# A nanobody against a bacterial DUF4440 domain-containing protein

The surface that this nanobody covers on its target, a bacterial DUF4440 domain-containing protein, is mostly helical and rich in acidic and amide side chains. A few nonpolar residues lie among them, and a neighboring strand contributes an arginine and a tryptophan.

Target sequence: MELTQYTDEQLWEIGNALMDNLMQASTEIDHQSHVQDFTQRLSDIVQPEYFERVVKKYQQEKGLFTARTPVDIFRRESSVAFVWKQGFSLAKGEFVAEMVMMKVDGRWLVDHAAVF

Starting nanobody: QVQLVESGGALVQPGGSLRLSCAASGFTFGFSYMRWYRQAPGKEREWVAAIIIAIGNTTYEDSVKGRFTISRDDARNTVYLQMNSLKPEDTAVYYCAATARYKGRGGYTLPLNKHWGQGTQVTVSS

Modelled complex:
Amino acid sequence: MELTQYTDEQLWEIGNALMDNLMQASTEIDHQSHVQDFTQRLSDIVQPEYFERVVKKYQQEKGLFTARTPVDIFRRESSVAFVWKQGFSLAKGEFVAEMVMMKVDGRWLVDHAAVF
Amino acid sequence: QVQLVESGGALVQPGGSLRLSCAASGFTFGFSYMRWYRQAPGKEREWVAAIIIAIGNTTYEDSVKGRFTISRDDARNTVYLQMNSLKPEDTAVYYCAATARYKGRGGYTLPLNKHWGQGTQVTVSS
């Protein structure tokens, strides 16, 4: 994969598009849409029953996602990591949102995503 | 105000083809993603295909892979669903949905707004 052909702005646009989708699908408790752009490795981890359990728990405890603010971008040899600040509607303070993407067979795929 | 209008639904015979259109208005073409859903009588609405507009990623439900293709025309703010090798099981009202991409000052993102069309009927029958 040739990361040097992309500007930081282009990588942020791609990363935000992937993160927007997976987070909105999480809010909607829509597993199929949530994992639509995951690597096979991540899809094998994030199964429907696990996904629903995690989502229902955080929605009960913290509510819905609110503003997501970019913090930084990290280029690796073959992947890109992103960090955001993340808010929730029923929780005080700032949380960490993170995601790793890589290009697999011409497609940008998500290989890691978490909010804590 | 965002509007999505589906068109192209028709009665077709098994094995036939049909192209659905979802024309978007009231926004700059830049939604984070657009999806096709379908709902057969007595069933829940199910996901069919998706495209992330900004990056062109496409994804399909297993039963339509190789038969359906989602595409876009940026000049017309339109997303298409090309449906080939149609089966009676594909009979449904087809809906498009779009989720607006946030473009805010300072780069932060707010919760996305989801918009639905009114649907177009596809009937596959002899």

All structures and binding outcomes here are computational estimates, and none has been measured. Residues are numbered sequentially along each chain, without an antibody numbering scheme. Target residues are identified as such, and all others belong to the binder.

Initially, CDR1 faces target D20, N21 and Q24, CDR2 reaches target D37, R107 and W108, and CDR3 touches target E28, T66 and A67, among others. Each design makes several swaps in the template, the best design so far, and is compared with it.

## Design 1: R101Q, G107Y and L110A

In CDR3, R101 grazes target E13 and D20, G107 skims target R68 and P70, and L110 rests on target A67. The predicted outcome of these swaps is a large loss of binding.

No reliable pose emerges, so contacts cannot explain the loss, although removing a positive charge near acidic residues may contribute. The template is unchanged.

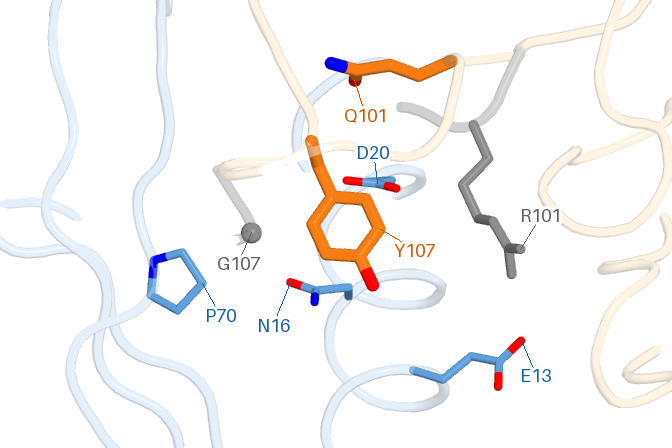
G107Y and R101Q are laid onto the earlier pose near target E13, N16, D20 and P70, with old side chains gray, new ones orange and target residues blue. Throughout, dashed lines are the polar contacts of just the one model drawn; some don't hold up in repeat predictions, and the text doesn't count them.

## Design 2: S32Y and A54Q

S32 in CDR1 hydrogen-bonds to target D20, while A54 in CDR2 brushes target E13 and A17. Swap in S32Y and A54Q, and the nanobody ends up a much weaker binder in the prediction.

The variant cannot be placed with confidence. Both side chains grow, possibly beyond the room available against the helix. Neither is kept.

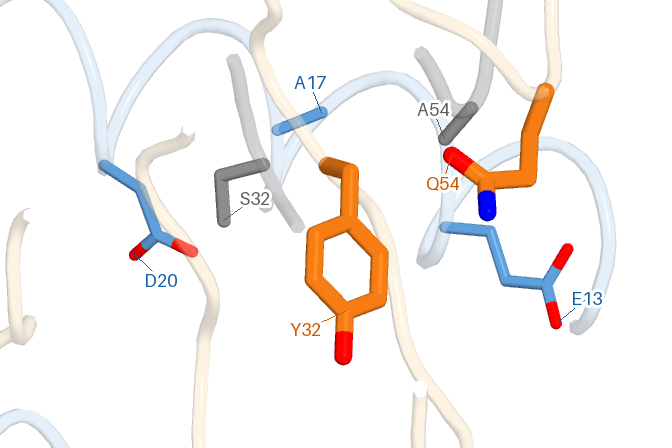
S32Y and A54Q appear with target E13, A17 and D20.

## Design 3: Y33S and K114D

Y33 in CDR1 lies against target N21 and Q24, and K114 in CDR3 forms a salt bridge with target E28. If the binder takes on Y33S and K114D, its predicted engagement with the target is severely impaired.

The pose is uncertain, but aspartate would plausibly repel target E28, and serine offers little packing surface. The template stands.

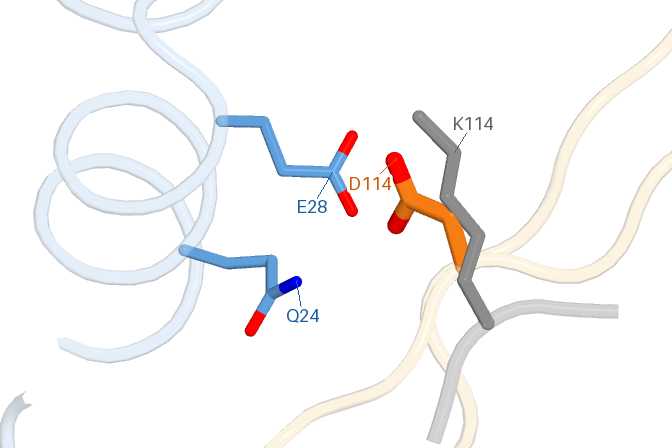
K114D is shown beside target Q24 and E28.

## Design 4: Y33I and N57Q

Y33 covers target N21 and Q24, while N57 in CDR2 hydrogen-bonds to target D37 and the backbone of target W108. The Y33I, N57Q variant gains greatly in predicted affinity and becomes the template.

I33 still touches target N21. Q57 preserves the asparagine's hydrogen bonds and adds packing against target R107 and W108, probably because its extra methylene extends its reach. Elsewhere, framework Y37 bonds to target S33 and T59 to target D37. Neither swap can be credited alone.

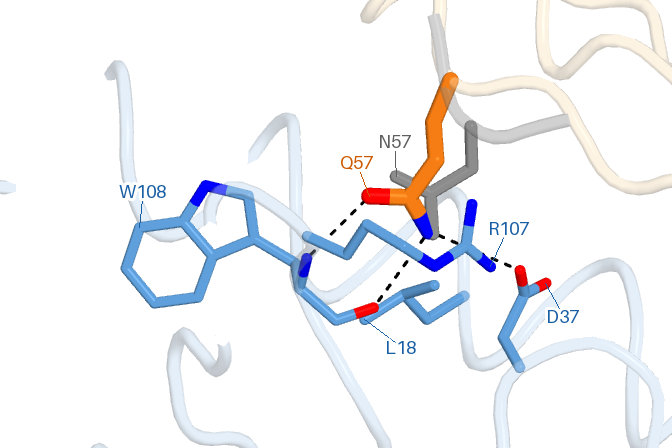
N57Q is drawn among target L18, D37, R107 and W108.

## Design 5: I33L and T59D

I33 touches target N21, and T59 in CDR2 rests on target Q36 while hydrogen-bonding to target D37 and R107. Together, I33L and T59D are predicted to make the nanobody bind far worse.

L33 keeps its contact. D59 forms a salt bridge with target R107 but loses the threonine's other partners, and R35 and Y37 also lose hydrogen bonds. Repulsion from target D37 may outweigh the new ion pair. Both swaps are dropped.

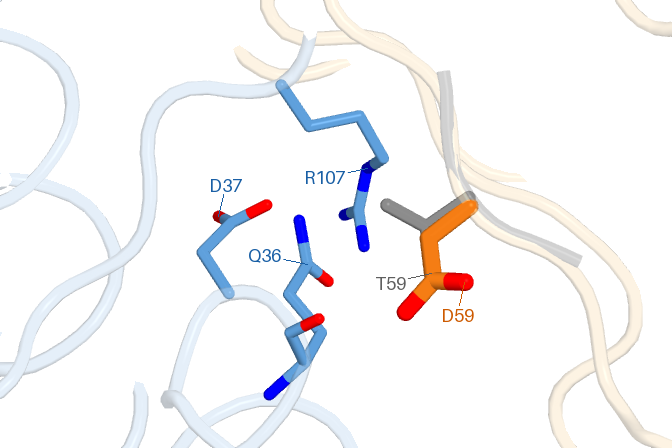
T59D appears with target Q36, D37 and R107.

## Design 6: I55W, Y108N and K114H

I55 in CDR2 contacts target I14. In CDR3, Y108 lies on target A67 and T69, and K114 pairs with target E28 and D30. Computed against the template, these swaps are strongly negative for binding.

W55 extends onto target A17 and W108, but N108 has no lasting contact, and H114 trades the salt bridges for packing and a hydrogen bond. The CDR3 losses may outweigh the broader tryptophan contact. The template stays.

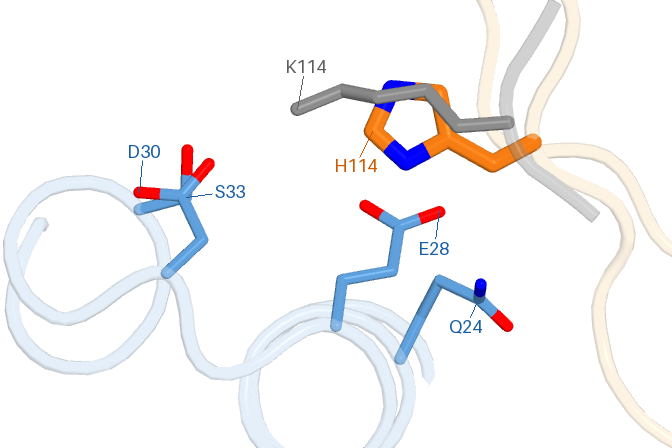
K114H is shown with target Q24, E28, D30 and S33.

## Design 7: Q57Y and L112D

Q57 engages target D37, R107 and W108, and the backbone of L112 in CDR3 bonds to target Q24. The computed outcome of Q57Y and L112D is a large loss of binding.

No dependable pose is found. A rigid ring may be unable to reproduce the amide's hydrogen bonds, and aspartate adds negative charge near an acidic surface. Neither is retained.

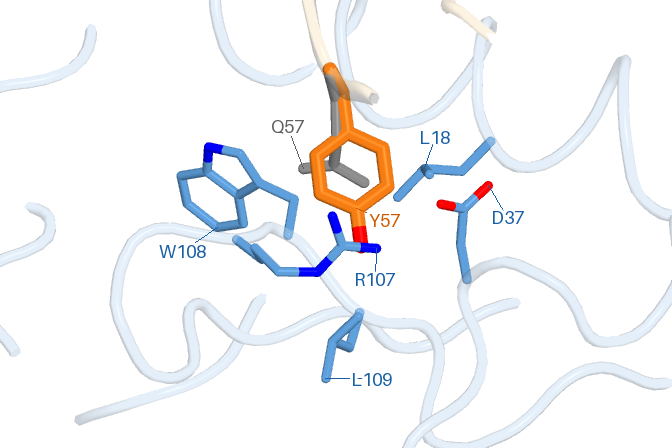
Q57Y is laid onto the earlier pose among target L18, D37, R107, W108 and L109.

## Design 8: A54V and L112P

A54 sits against target E13, and L112 makes its backbone hydrogen bond to target Q24. Swap in A54V and L112P, and the modelled nanobody ends up a stronger binder. This is the new template.

V54 stays on target E13, while P112 only grazes target Q24, T27, E28 and L64. I55 gains contact with target W108, and T99 gains packing on target D20 and a bond to target Q24, although Y108 and T109 lose contacts. The benefit may come indirectly, from loops settling differently.

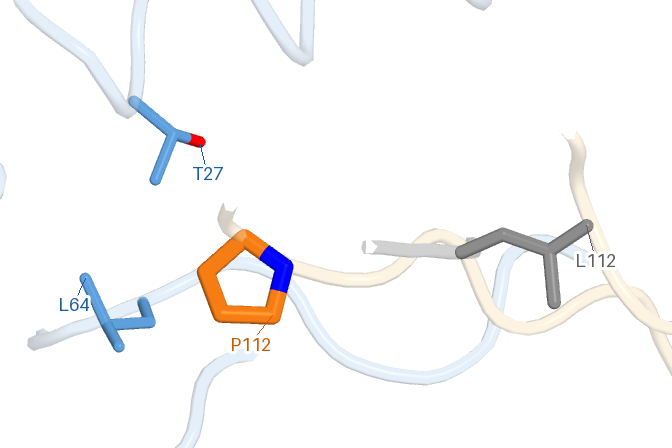
L112P is shown near target T27 and L64, with the old binder laid onto the new pose.

## Design 9: G106L, G107E and Y108F

In CDR3, the backbones of G106 and Y108 bond to target T69 and R68 respectively, and G107 lightly touches both. If the binder takes on these swaps, its engagement is expected to be badly impaired.

L106 and E107 hold no stable contact, F108 merely skims the surface, and backbone bonds to target Q24 disappear. The loop may need the conformational freedom of glycine. The template is unchanged.

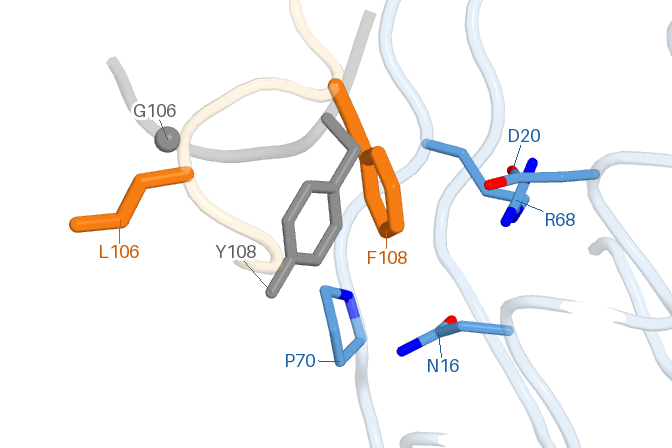
Y108F and G106L appear with target N16, D20, R68 and P70.

## Design 10: T99I, P112L and K114D

T99 in CDR3 touches target D20 and bonds to target Q24, P112 makes only glancing contact, and K114 pairs with target E28 and D30. This variant loses predicted affinity and is set aside.

The pose shifts, with I99 against target Q24 and L112 against target E28. D114 disengages, as charge repulsion would suggest, while a new salt bridge from R35 to target E28 may partly compensate.

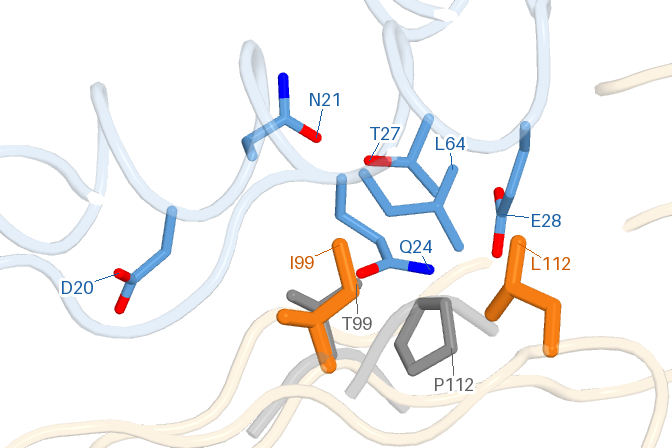
T99I and P112L are drawn with target D20, N21, Q24, T27, E28 and L64.

## Design 11: Q57N and N113D

Q57 spans target D37, R107 and W108, and the backbone of N113 in CDR3 bonds to target Q24. In the prediction, Q57N and N113D make the nanobody bind much worse.

N57 keeps the hydrogen bonds but no longer packs against target W108. D113 loses contact, and R35 and Y37 lose bonds. Shorter reach and added negative charge could both matter. The template stands.

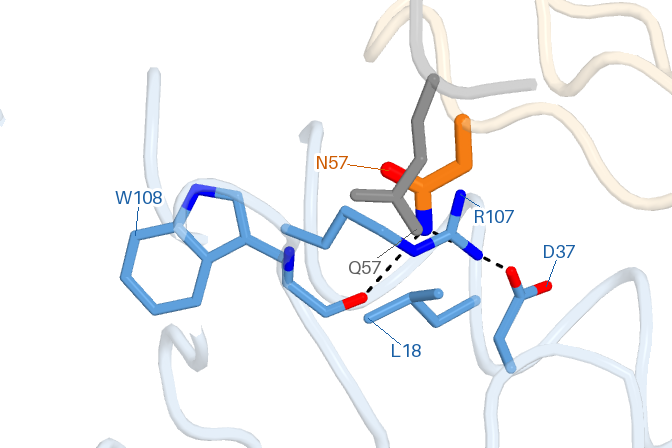
Q57N is shown among target L18, D37, R107 and W108.

## Design 12: T59Y, T99R and N113L

T59 bonds to target R107, T99 contacts target D20 and Q24, and the N113 backbone bonds to target Q24. Computed against the template, this combination is strongly negative for binding and is discarded.

Without a trustworthy pose, the cause is unclear. Bulky replacements for the threonines may crowd the interface.

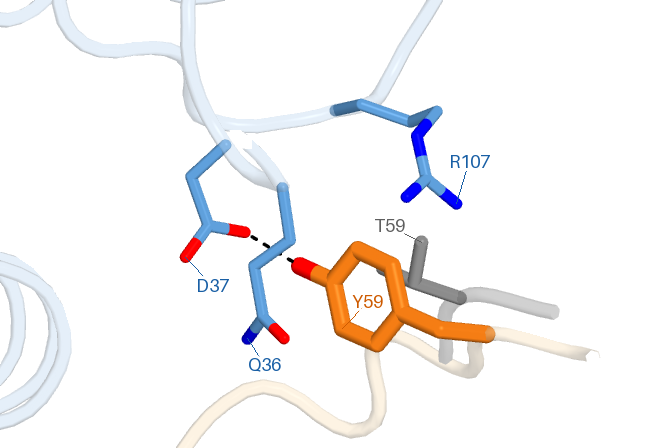
T59Y appears beside target Q36, D37 and R107.

## Design 13: V54A and Q57N

V54 rests on target E13, and Q57 engages target D37, R107 and W108. The predicted outcome of restoring both starting residues is a large loss of binding.

A54 makes only light contact. N57 retains the hydrogen bonds, but neither it nor I55 packs against target W108, and R35 and Y37 again lose bonds. Close CDR2 packing may help seat the neighboring polar contacts. The template keeps V54 and Q57.

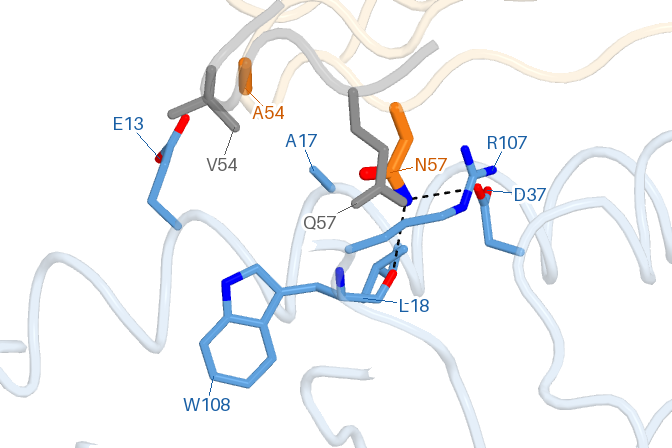
Q57N and V54A are shown with target E13, A17, L18, D37, R107 and W108.

## Design 14: R35G and G106R

R35 in CDR1 hydrogen-bonds to target N21 and Q36, and the G106 backbone to target T69. Swap in R35G and G106R, and the nanobody ends up a weaker binder by computation.

Neither new residue maintains contact, and the pose shifts. S32 gains a hold on target A17 and D20, apparently too little to replace the bonds lost at these positions and at Y37 and T99. Neither swap is kept.

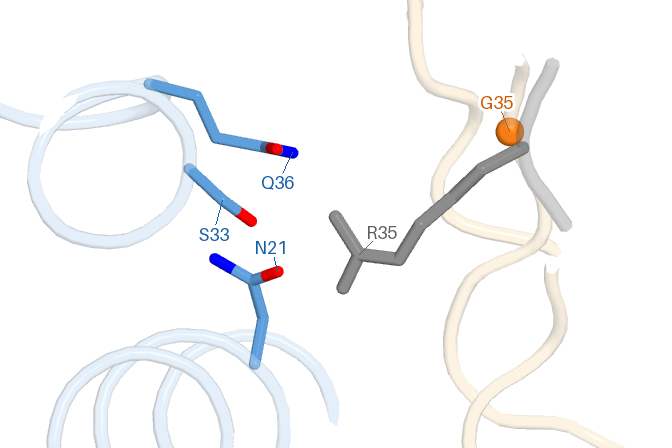
R35G is drawn with target N21, S33 and Q36.

## Design 15: Y108L and L110K

Y108 bonds backbone to backbone with target R68, and L110 lies against target D20 and Q24. If the binder takes on Y108L and L110K, its modelled engagement is greatly impaired.

Both positions lose steady contact, and T99 and G106 lose hydrogen bonds, suggesting a disturbed CDR3. Lysine forms no lasting pair with target D20 despite its opposite charge. The template stays.

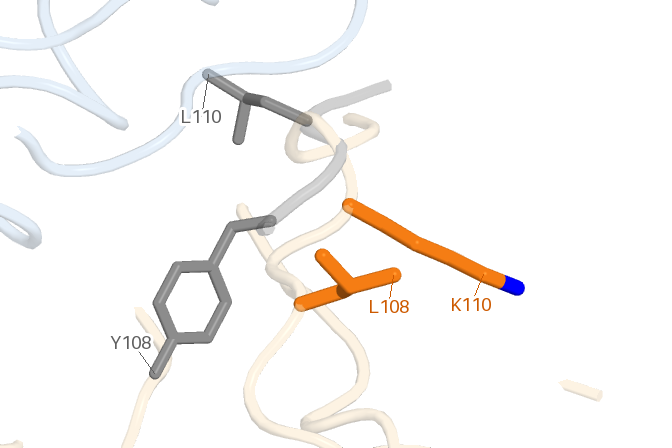
Y108L and L110K are shown with the old binder laid onto the new pose and no target residue near enough to draw.

## Design 16: G106I and K114Q

The G106 backbone bonds to target T69, and K114 forms salt bridges with target E28 and D30. The G106I, K114Q variant loses computed affinity and is dropped.

I106 has no persistent partner, and Q114 only rests against target E28. Lost charge pairing and reduced loop flexibility are both plausible causes.

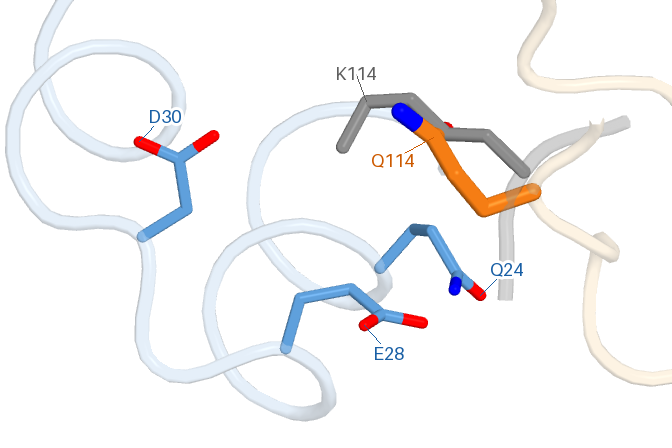
K114Q appears with target Q24, E28 and D30.

## Design 17: I53L, T99I and P111Q

I53 in CDR2 has no lasting target contact, T99 touches target D20 and Q24, and the backbone of P111 in CDR3 bonds to target Q24. These swaps are predicted to make the nanobody bind better, and all enter the template.

Of the new residues, only I99 holds a contact, against target Q24. R35 exchanges its bond to target Q36 for one to target Q24 and packs against target S33, while framework W47 reaches target Q36. This adjustment may help, but the contacts do not clearly explain the gain. T99I also accompanies a predicted loss in design 10.

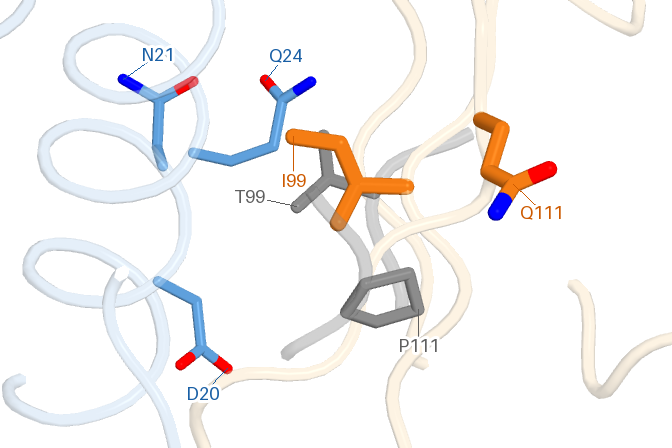
T99I and P111Q are shown near target D20, N21 and Q24.

## Design 18: T59Y, I99M and R105K

T59 contacts target Q36, D37 and R107, I99 touches target Q24, and R105 in CDR3 has no regular partner. Computed against the template, these swaps are strongly negative for binding, and none is retained.

M99 spreads onto target D20 and N21, but Y59 lacks the bond to target R107, and R35 and Y37 lose bonds. The larger side chains may displace polar contacts as they add packing.

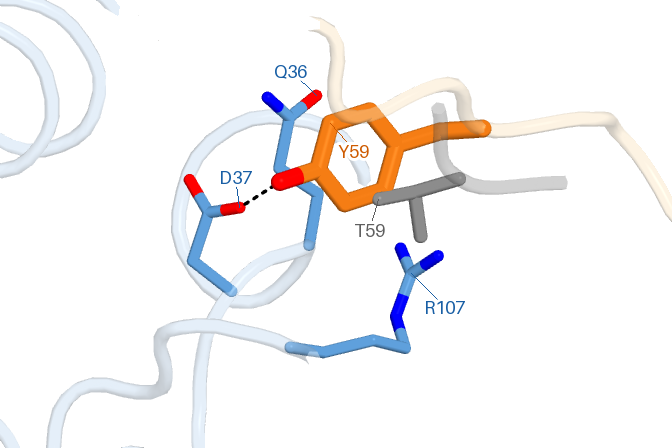
T59Y is drawn among target Q36, D37 and R107.

## The resulting nanobody

Design 17 is the best overall, with far better predicted binding than the start. It carries Y33I, I53L, A54V, N57Q, T99I, P111Q and L112P.

Final sequence: QVQLVESGGALVQPGGSLRLSCAASGFTFGFSIMRWYRQAPGKEREWVAAIILVIGQTTYEDSVKGRFTISRDDARNTVYLQMNSLKPEDTAVYYCAAIARYKGRGGYTLQPNKHWGQGTQVTVSS

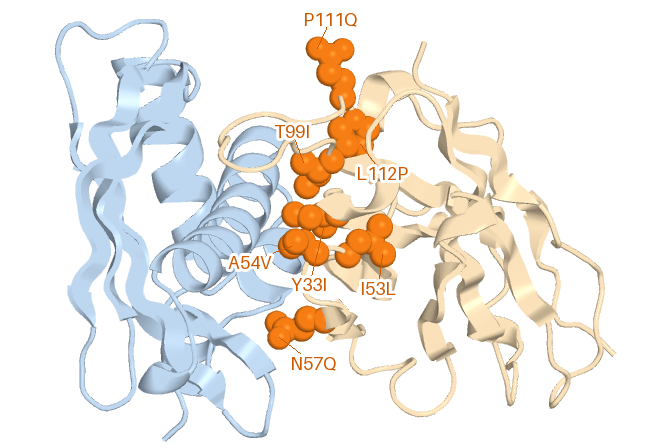
The final complex shows the target in pale blue and the binder in pale orange, with side chains that differ from the start as orange spheres.

## What this target wants from a binder

Because the swaps come in groups, individual preferences are inferences. In CDR2, the predictions favor glutamine at 57, long enough to bond to target D37 while packing against target R107 and W108. They also favor a small, neutral threonine at 59, beside target Q36, D37 and R107. Moderate aliphatic side chains suit the helical face, with I33, V54, I55 and I99 meeting target N21, E13, I14 and Q24 respectively.

Polar and aromatic residues complete the modelled interface. R35 bonds to target N21 and Q24, Y37 bonds to target D30 and S33, W47 lies on target Q32 and Q36, and R101 pairs with target D20. Lysine at 114 also appears worth keeping, although it is not among the final design's main contacts.

The predictions disfavor designs that add acidic residues near this acidic surface, shorten Q57, put tyrosine at 57 or 59, remove R35, or replace G106, G107, Y108 or L110 in CDR3. They favor modest changes in packing that leave the surrounding hydrogen-bond network largely intact.